# Mutating a minibinder against hemerythrin

The target is a bacterial hemerythrin.

Target sequence: MPRQTDTSEKTREADVYEWTERLAVGVETIDSQHRELFAAINRLLREDGGASTGEIPGVIAFLEDYVINHFGMEEVYMRRLSYPGFPFHKGEHVSFVSDFYDLRDEFDANGATPEIADRMGRFIGDWLVNHIGRVDKALGAFLREKGRK

Starting minibinder sequence: RTKKERIELTMKILMERIDEFIEHVKKNPSLTALINFIGWVWNFGIGKGLSVETVLAFIELLLKLTKEALQ

All structures and binding effects described here are computed, and none has been measured.

## Trial 1: Position 40

Mutating binder Trp40 to Asn is predicted to impair binding severely. The tryptophan, on the binder's second helix, lies against target Phe88, Gly91 and Val94 and hydrogen bonds to Ser95 and the Gly91 backbone. With asparagine, the model finds no reliable pose. An amide can still donate hydrogen bonds, but it probably lacks the reach and broad face to replace an indole. The starting design remains the current lead.

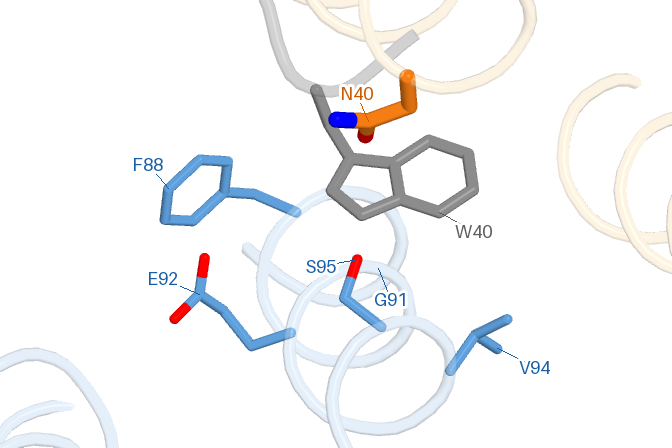
Binder Trp40 to Asn, with the old side chain in gray, the new one in orange, and target Phe88, Gly91, Val94 and Ser95 in blue. Dashes in these pictures mark polar contacts in a single prediction; the discussion ignores those that don't recur across predictions.

## Trial 2: Positions 1 and 40

With Arg1 to Tyr and Trp40 to His, the design is expected to be a much weaker binder. Binder Arg1, in the N-terminal loop, forms salt bridges with target Asp102 and Asp105, which tyrosine cannot do, while histidine offers a smaller ring than tryptophan. The variant cannot be docked with confidence, and the two effects cannot be separated. Neither mutation is kept.

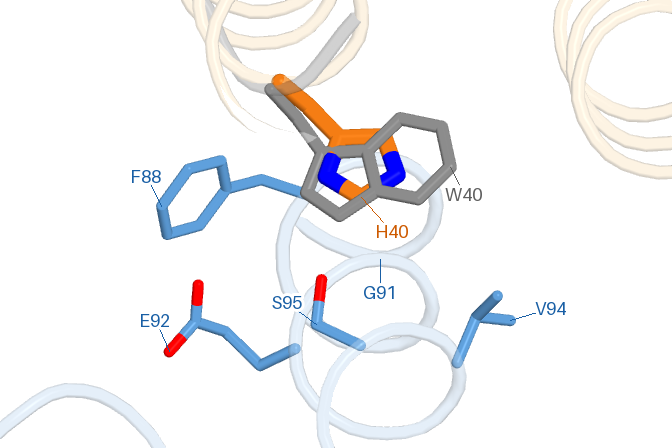
Binder Trp40 to His near target Phe88, Gly91, Val94 and Ser95, with the variant laid onto the earlier pose.

## Trial 3: Positions 17 and 36

Binder Arg17 to Gln together with Asn36 to Thr is computed to be favorable. Arg17, on the first helix, hydrogen bonds to the backbone of target Pro87 but holds a positive charge close to target Lys90. Glutamine gives up that bond and rests against target Lys90 and Val94, while binder Glu20 loses its packing against the lysine. On the second helix, Thr36 touches target Phe88 as the asparagine does.

Relief of charge repulsion is a plausible reason for the gain, although either mutation could be responsible. This variant becomes the current lead.

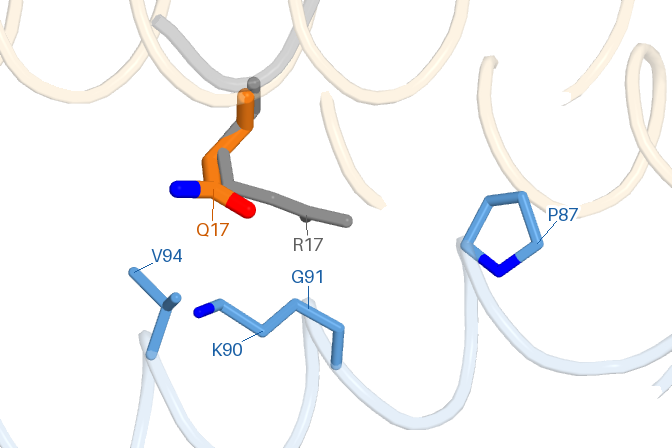
Binder Arg17 to Gln beside target Pro87, Lys90, Gly91 and Val94.

## Trial 4: Positions 20 and 48

The binder mutations Glu20 to Gln and Lys48 to Ile are jointly predicted to be strongly deleterious. In the current lead, Glu20 pairs with target Arg79 and leans on Phe86, while Lys48 bridges target Asp99 and Asp102 and hydrogen bonds to Ser98. The variant has no convincing pose and is dropped. Losing complementary charges from both helices is the likely cause, though the share of each is unknown.

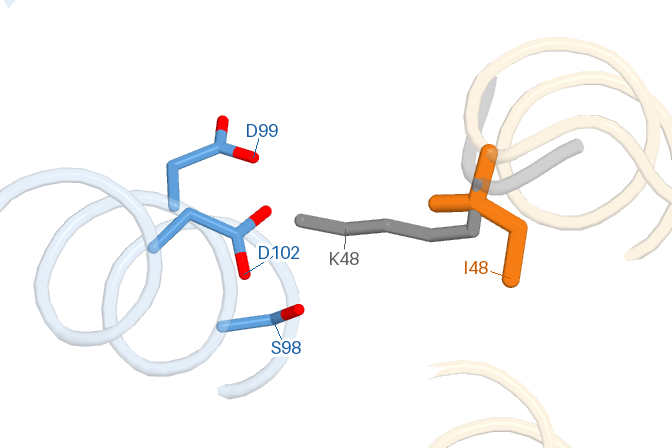
Binder Lys48 to Ile near target Ser98, Asp99 and Asp102, with the variant superposed on the earlier pose.

## Trial 5: Positions 36 and 44

Thr36 to Lys with Phe44 to Ser makes the design far less likely to bind, by the model. Binder Lys36 still meets target Phe88. Binder Phe44, however, covers target Ser95 and Ser98, whereas serine only grazes Ser95, and binder Gln17 also loses contact with target Lys90. The missing ring may account for much of this, but the new lysine could contribute. Both are discarded.

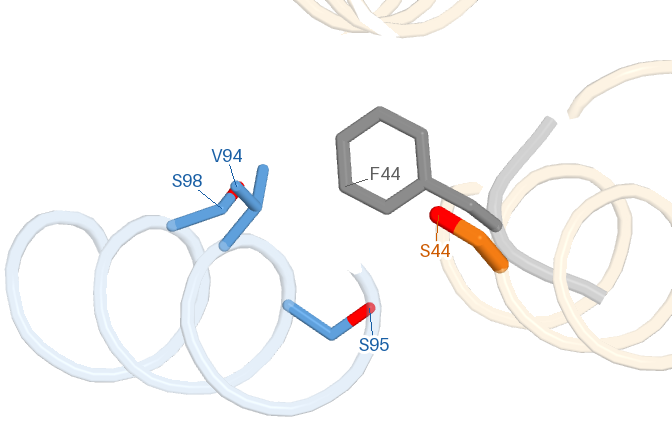
Binder Phe44 to Ser opposite target Val94, Ser95 and Ser98.

## Trial 6: Positions 17 and 21

Changing binder Gln17 to Glu and Phe21 to Met is computed to be highly unfavorable. Glu17 gains a salt bridge with target Lys90 and stays against Val94, and Met21 keeps the contact with target Pro87. Binder Glu20 picks up packing with target Lys90, while binder His24 loses target Phe86. These contacts do not readily explain so large a drop, though flexible methionine may suit proline less well than a flat ring does. The current lead stands.

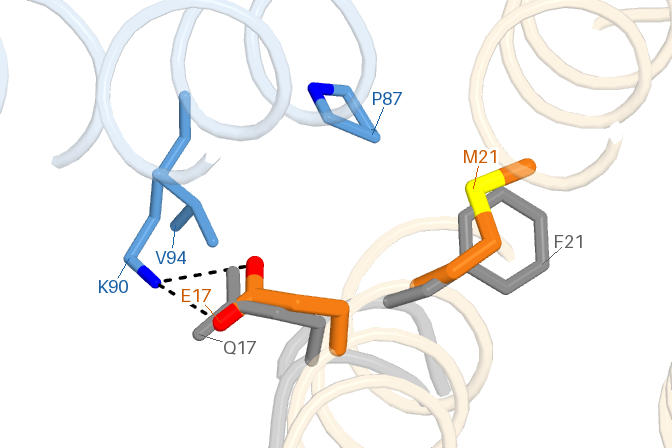
Binder Gln17 to Glu and Phe21 to Met, with target Pro87, Lys90 and Val94.

## Trial 7: Positions 21 and 31

Binder Phe21 to Tyr plus Leu31 to Ile is predicted to improve binding. Tyrosine preserves the aromatic contact with target Pro87, and position 31, on the second helix, has no persistent target contact with either side chain. Electron-rich rings generally pair well with proline, but the unchanged contacts do not reveal which mutation helps. Both pass into the current lead.

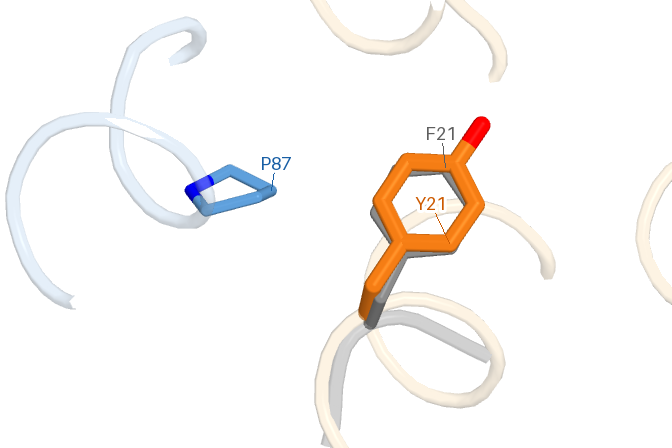
Binder Phe21 to Tyr beside target Pro87.

## Trial 8: Positions 13 and 44

The variant carrying Ile13 to Val and Phe44 to Trp is expected to be a far weaker binder. Binder residue 13 only brushes target Val94 before and after. Trp44 still covers target Ser95 and Ser98, but binder Lys48, one turn along the helix, loses its packing against Ser98. The larger ring may crowd that lysine, although an effect of the valine cannot be excluded. Neither goes forward.

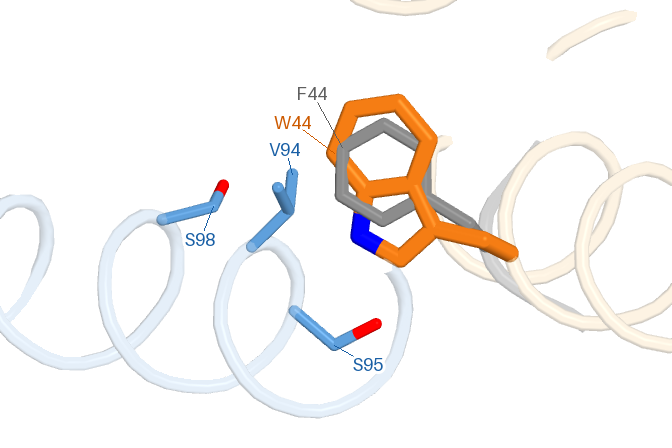
Binder Phe44 to Trp with target Val94, Ser95 and Ser98.

## Trial 9: Positions 6 and 37

Binder Arg6 to Tyr and Phe37 to Trp together are predicted to be very deleterious. Arg6 makes only glancing contact with target Asp102, while Phe37 sits against target Pro87. The model cannot place the variant reliably, so it is set aside. An indole may be too bulky beside the proline, but the pair also removes a positive charge near the target's acidic patch.

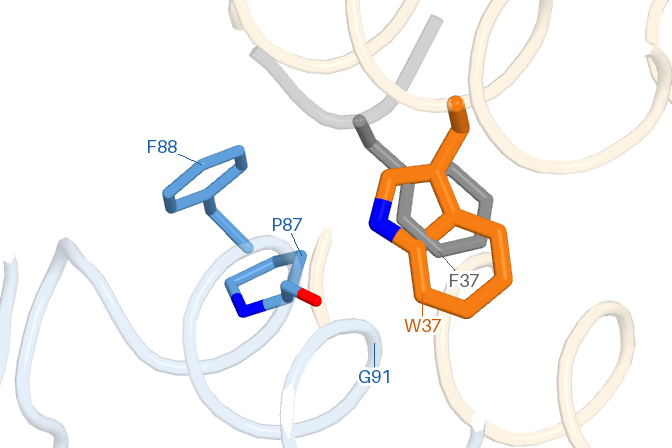
Binder Phe37 to Trp near target Pro87, Phe88 and Gly91.

## Trial 10: Position 40

Binder Trp40 to Asn, now made in the current lead, is again computed to be highly unfavorable and is not kept. The indole's packing and hydrogen bonds around target Gly91 and Ser95 give way to an uncertain pose. The mutations gathered so far evidently do not compensate for its loss.

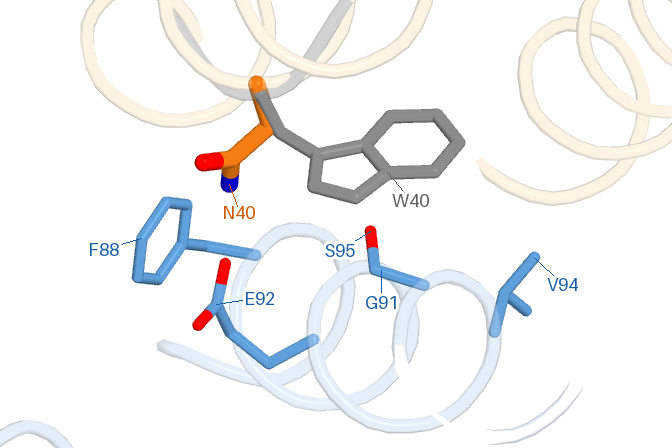
Binder Trp40 to Asn laid onto the earlier pose, with target Phe88, Gly91, Val94 and Ser95.

## Trial 11: Position 1

On its own, binder Arg1 to Asp is predicted to impair binding. Arginine forms a salt bridge with target Asp105, whereas aspartate makes no lasting contact. The lost bridge is the visible difference, but contacts at a chain terminus are weak evidence of a cause. Arg1 stays.

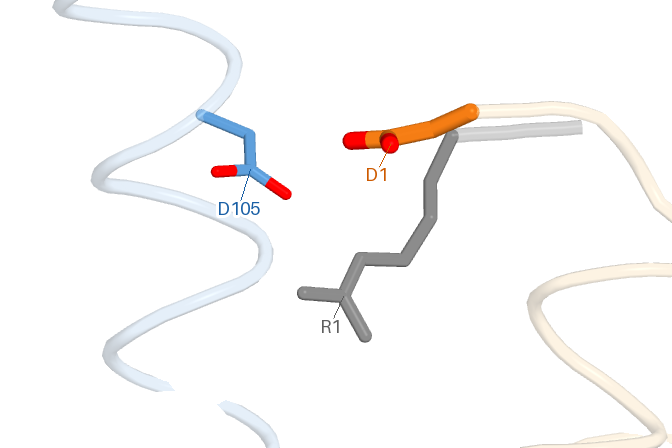
Binder Arg1 to Asp near target Asp105.

## Trial 12: Positions 20 and 37

With Glu20 to Ala and Phe37 to Tyr, the design is much less likely to bind, by the model. Alanine cannot reproduce binder Glu20's salt bridge with target Arg79 and offers less surface to Phe86. Tyrosine adds a hydroxyl to the ring facing target Pro87, which could be costly if buried without a partner. No dependable pose emerges to distinguish these possibilities, and both mutations are dropped.

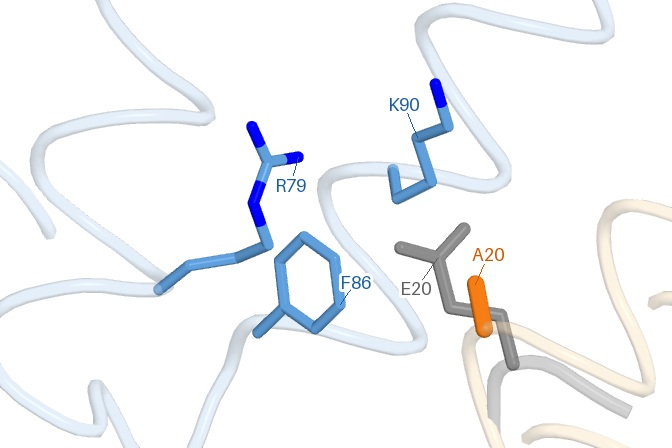
Binder Glu20 to Ala with target Arg79, Phe86 and Lys90.

## Trial 13: Positions 37 and 48

Combining binder Phe37 to Trp with Lys48 to Thr is predicted to impair binding greatly. The first enlarges the ring against target Pro87, and the second removes the long, charged side chain that reaches target Asp99 and Asp102. The binding mode becomes uncertain. Either change could be enough, and the current lead is retained.

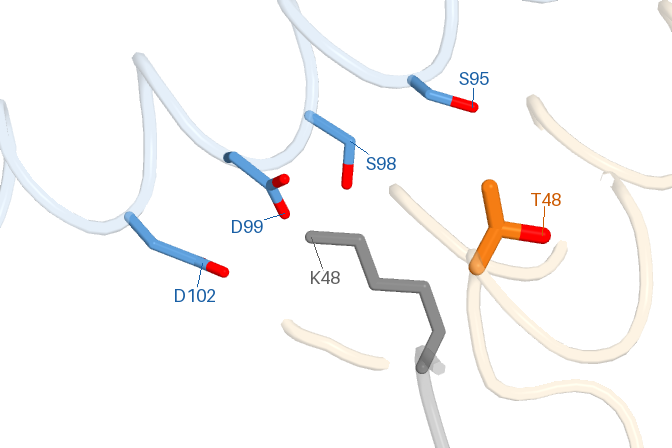
Binder Lys48 to Thr beside target Ser95, Ser98, Asp99 and Asp102.

## Trial 14: Position 11

Binder Met11 to Arg is predicted to be beneficial. Neither side chain at this first-helix position consistently reaches the target, so the contacts do not explain the gain. Arginine might stabilize the binder's fold or add distant attraction to the target's acidic residues, but both ideas are conjecture. Arg11 joins the current lead.

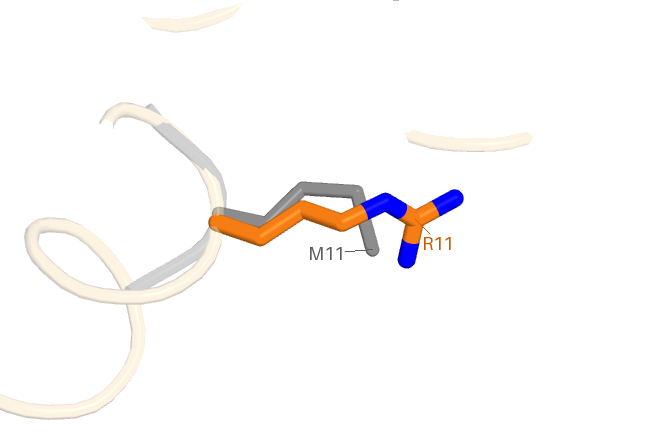
Binder Met11 to Arg, with no target residue close enough to be drawn.

## Trial 15: Position 1

Mutating binder Arg1 to Trp is predicted to be neutral. The salt bridge with target Asp105 shrinks to a light touch, while binder Phe44 gains contact with target Val94. Either those changes offset each other or the bridge is worth little here. The current lead keeps arginine.

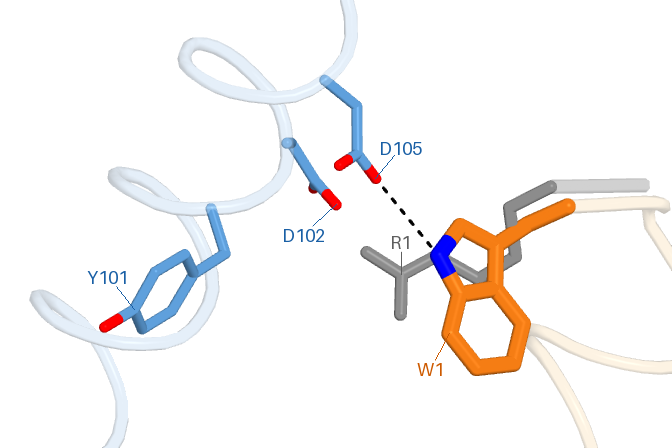
Binder Arg1 to Trp near target Tyr101, Asp102 and Asp105.

## Trial 16: Position 1

Binder Arg1 to Glu leaves predicted binding about the same and is not adopted. Contact with target Asp105 disappears, and binder Phe44 again gains target Val94. Since glutamate also reverses the charge and loses the bridge, neither feature alone explains the aspartate result in trial 11. Side-chain length or the arrival of binder Arg11 could make the difference.

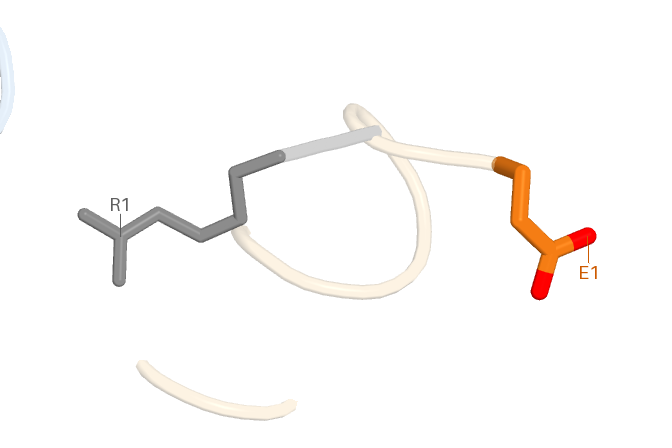
Binder Arg1 to Glu, with the old binder laid onto the new pose and no target residue near enough to show.

## Trial 17: Position 40

With Trp40 to Phe, the design is expected to be a weaker binder. Phenylalanine holds on to target Gly91 and Val94 but loses Phe88 and the hydrogen bonds to Gly91 and Ser95. Elsewhere, binder Phe44 gains target Val94, and binder Glu20 loses a salt bridge it makes with target Lys90 in the current lead. The penalty is milder than for asparagine, suggesting that a hydrophobic ring does part of the indole's job. Trp40 remains.

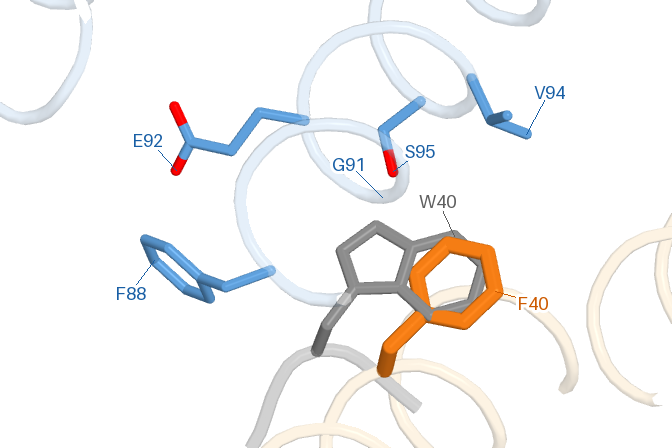
Binder Trp40 to Phe with target Phe88, Gly91, Val94 and Ser95.

## Trial 18: Position 44

Binder Phe44 to Ile is computed to be strongly unfavorable. Isoleucine reaches target Ser95 but not Ser98, and binder Lys48 also loses its packing against that serine. Hydrophobicity alone therefore seems insufficient: a flat phenyl ring probably fits this stretch of target helix better than a shorter, branched side chain. Phe44 is retained.

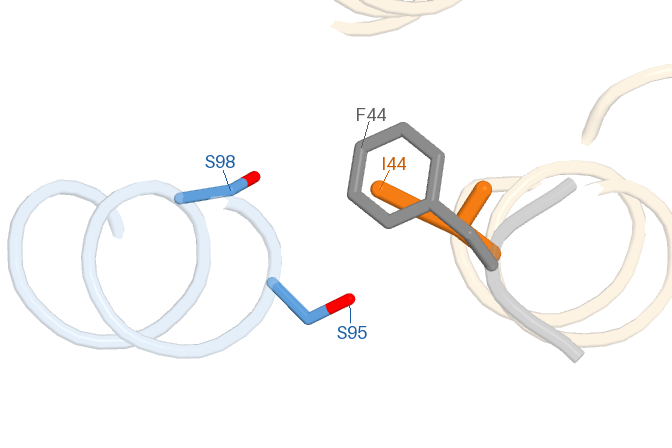
Binder Phe44 to Ile opposite target Ser95 and Ser98.

## Trial 19: Positions 1 and 17

Binder Arg1 to Gly with Gln17 to Lys is predicted to be severely deleterious. Glycine loses the bridge to target Asp105. Lys17 keeps contact with target Val94 but returns a positive charge to the neighborhood of target Lys90. Repulsion there would agree with trial 3, although neither trial isolates position 17. The current lead is unchanged.

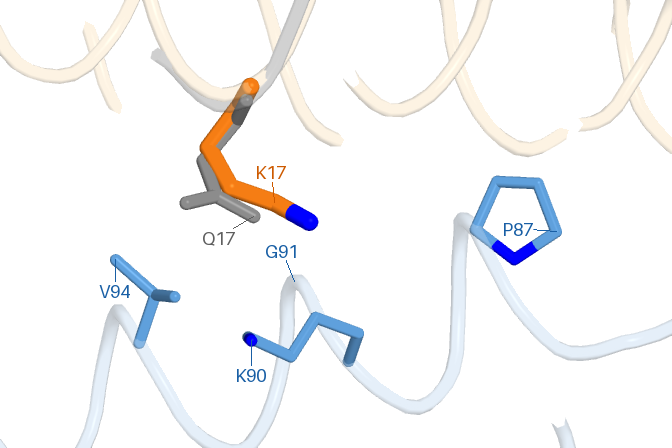
Binder Gln17 to Lys near target Pro87, Lys90, Gly91 and Val94.

## The final design

The best design is the lead from trial 14, which carries Met11 to Arg, Arg17 to Gln, Phe21 to Tyr, Leu31 to Ile and Asn36 to Thr. It is expected to be a much stronger binder than the starting design, and its interface is modelled with confidence.

Final sequence: RTKKERIELTRKILMEQIDEYIEHVKKNPSITALITFIGWVWNFGIGKGLSVETVLAFIELLLKLTKEALQ

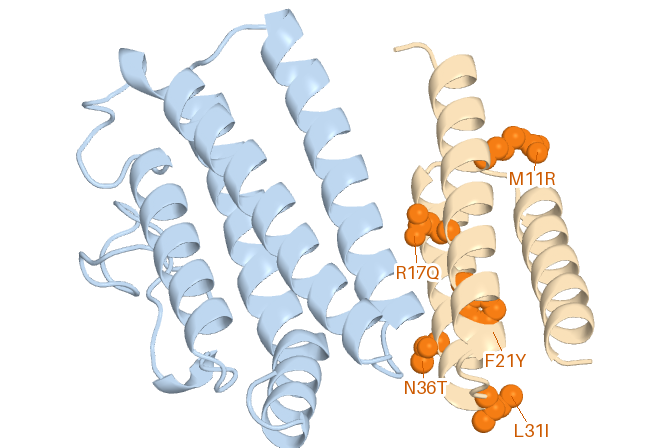
The final complex, with the target in pale blue, the binder in pale orange and the side chains that differ from the start as orange spheres.

## What this target wants from a binder

The predictions favor an aromatic center flanked by complementary charges. The clearest preferences are for binder Trp40, which combines packing and hydrogen bonding around target Gly91, and binder Phe44, which spans target Ser95 and Ser98. Smaller replacements are disfavored at both.

Evidence from paired mutations is less direct. It supports binder Tyr21 and Phe37 against target Pro87, an acidic residue at binder position 20 for target Arg79 and Lys90, and binder Lys48 for target Asp99 and Asp102. It also favors neutral Gln17 and small Thr36 on the binder, facing target Val94 and Phe88 respectively, and argues against either charge at position 17 or tryptophan at 37 or 44.

At the margins, binder position 1 tolerates tryptophan and glutamate in the final background, though aspartate is disfavored in an earlier one. Binder Arg11 is favored despite lacking any steady contact with the target.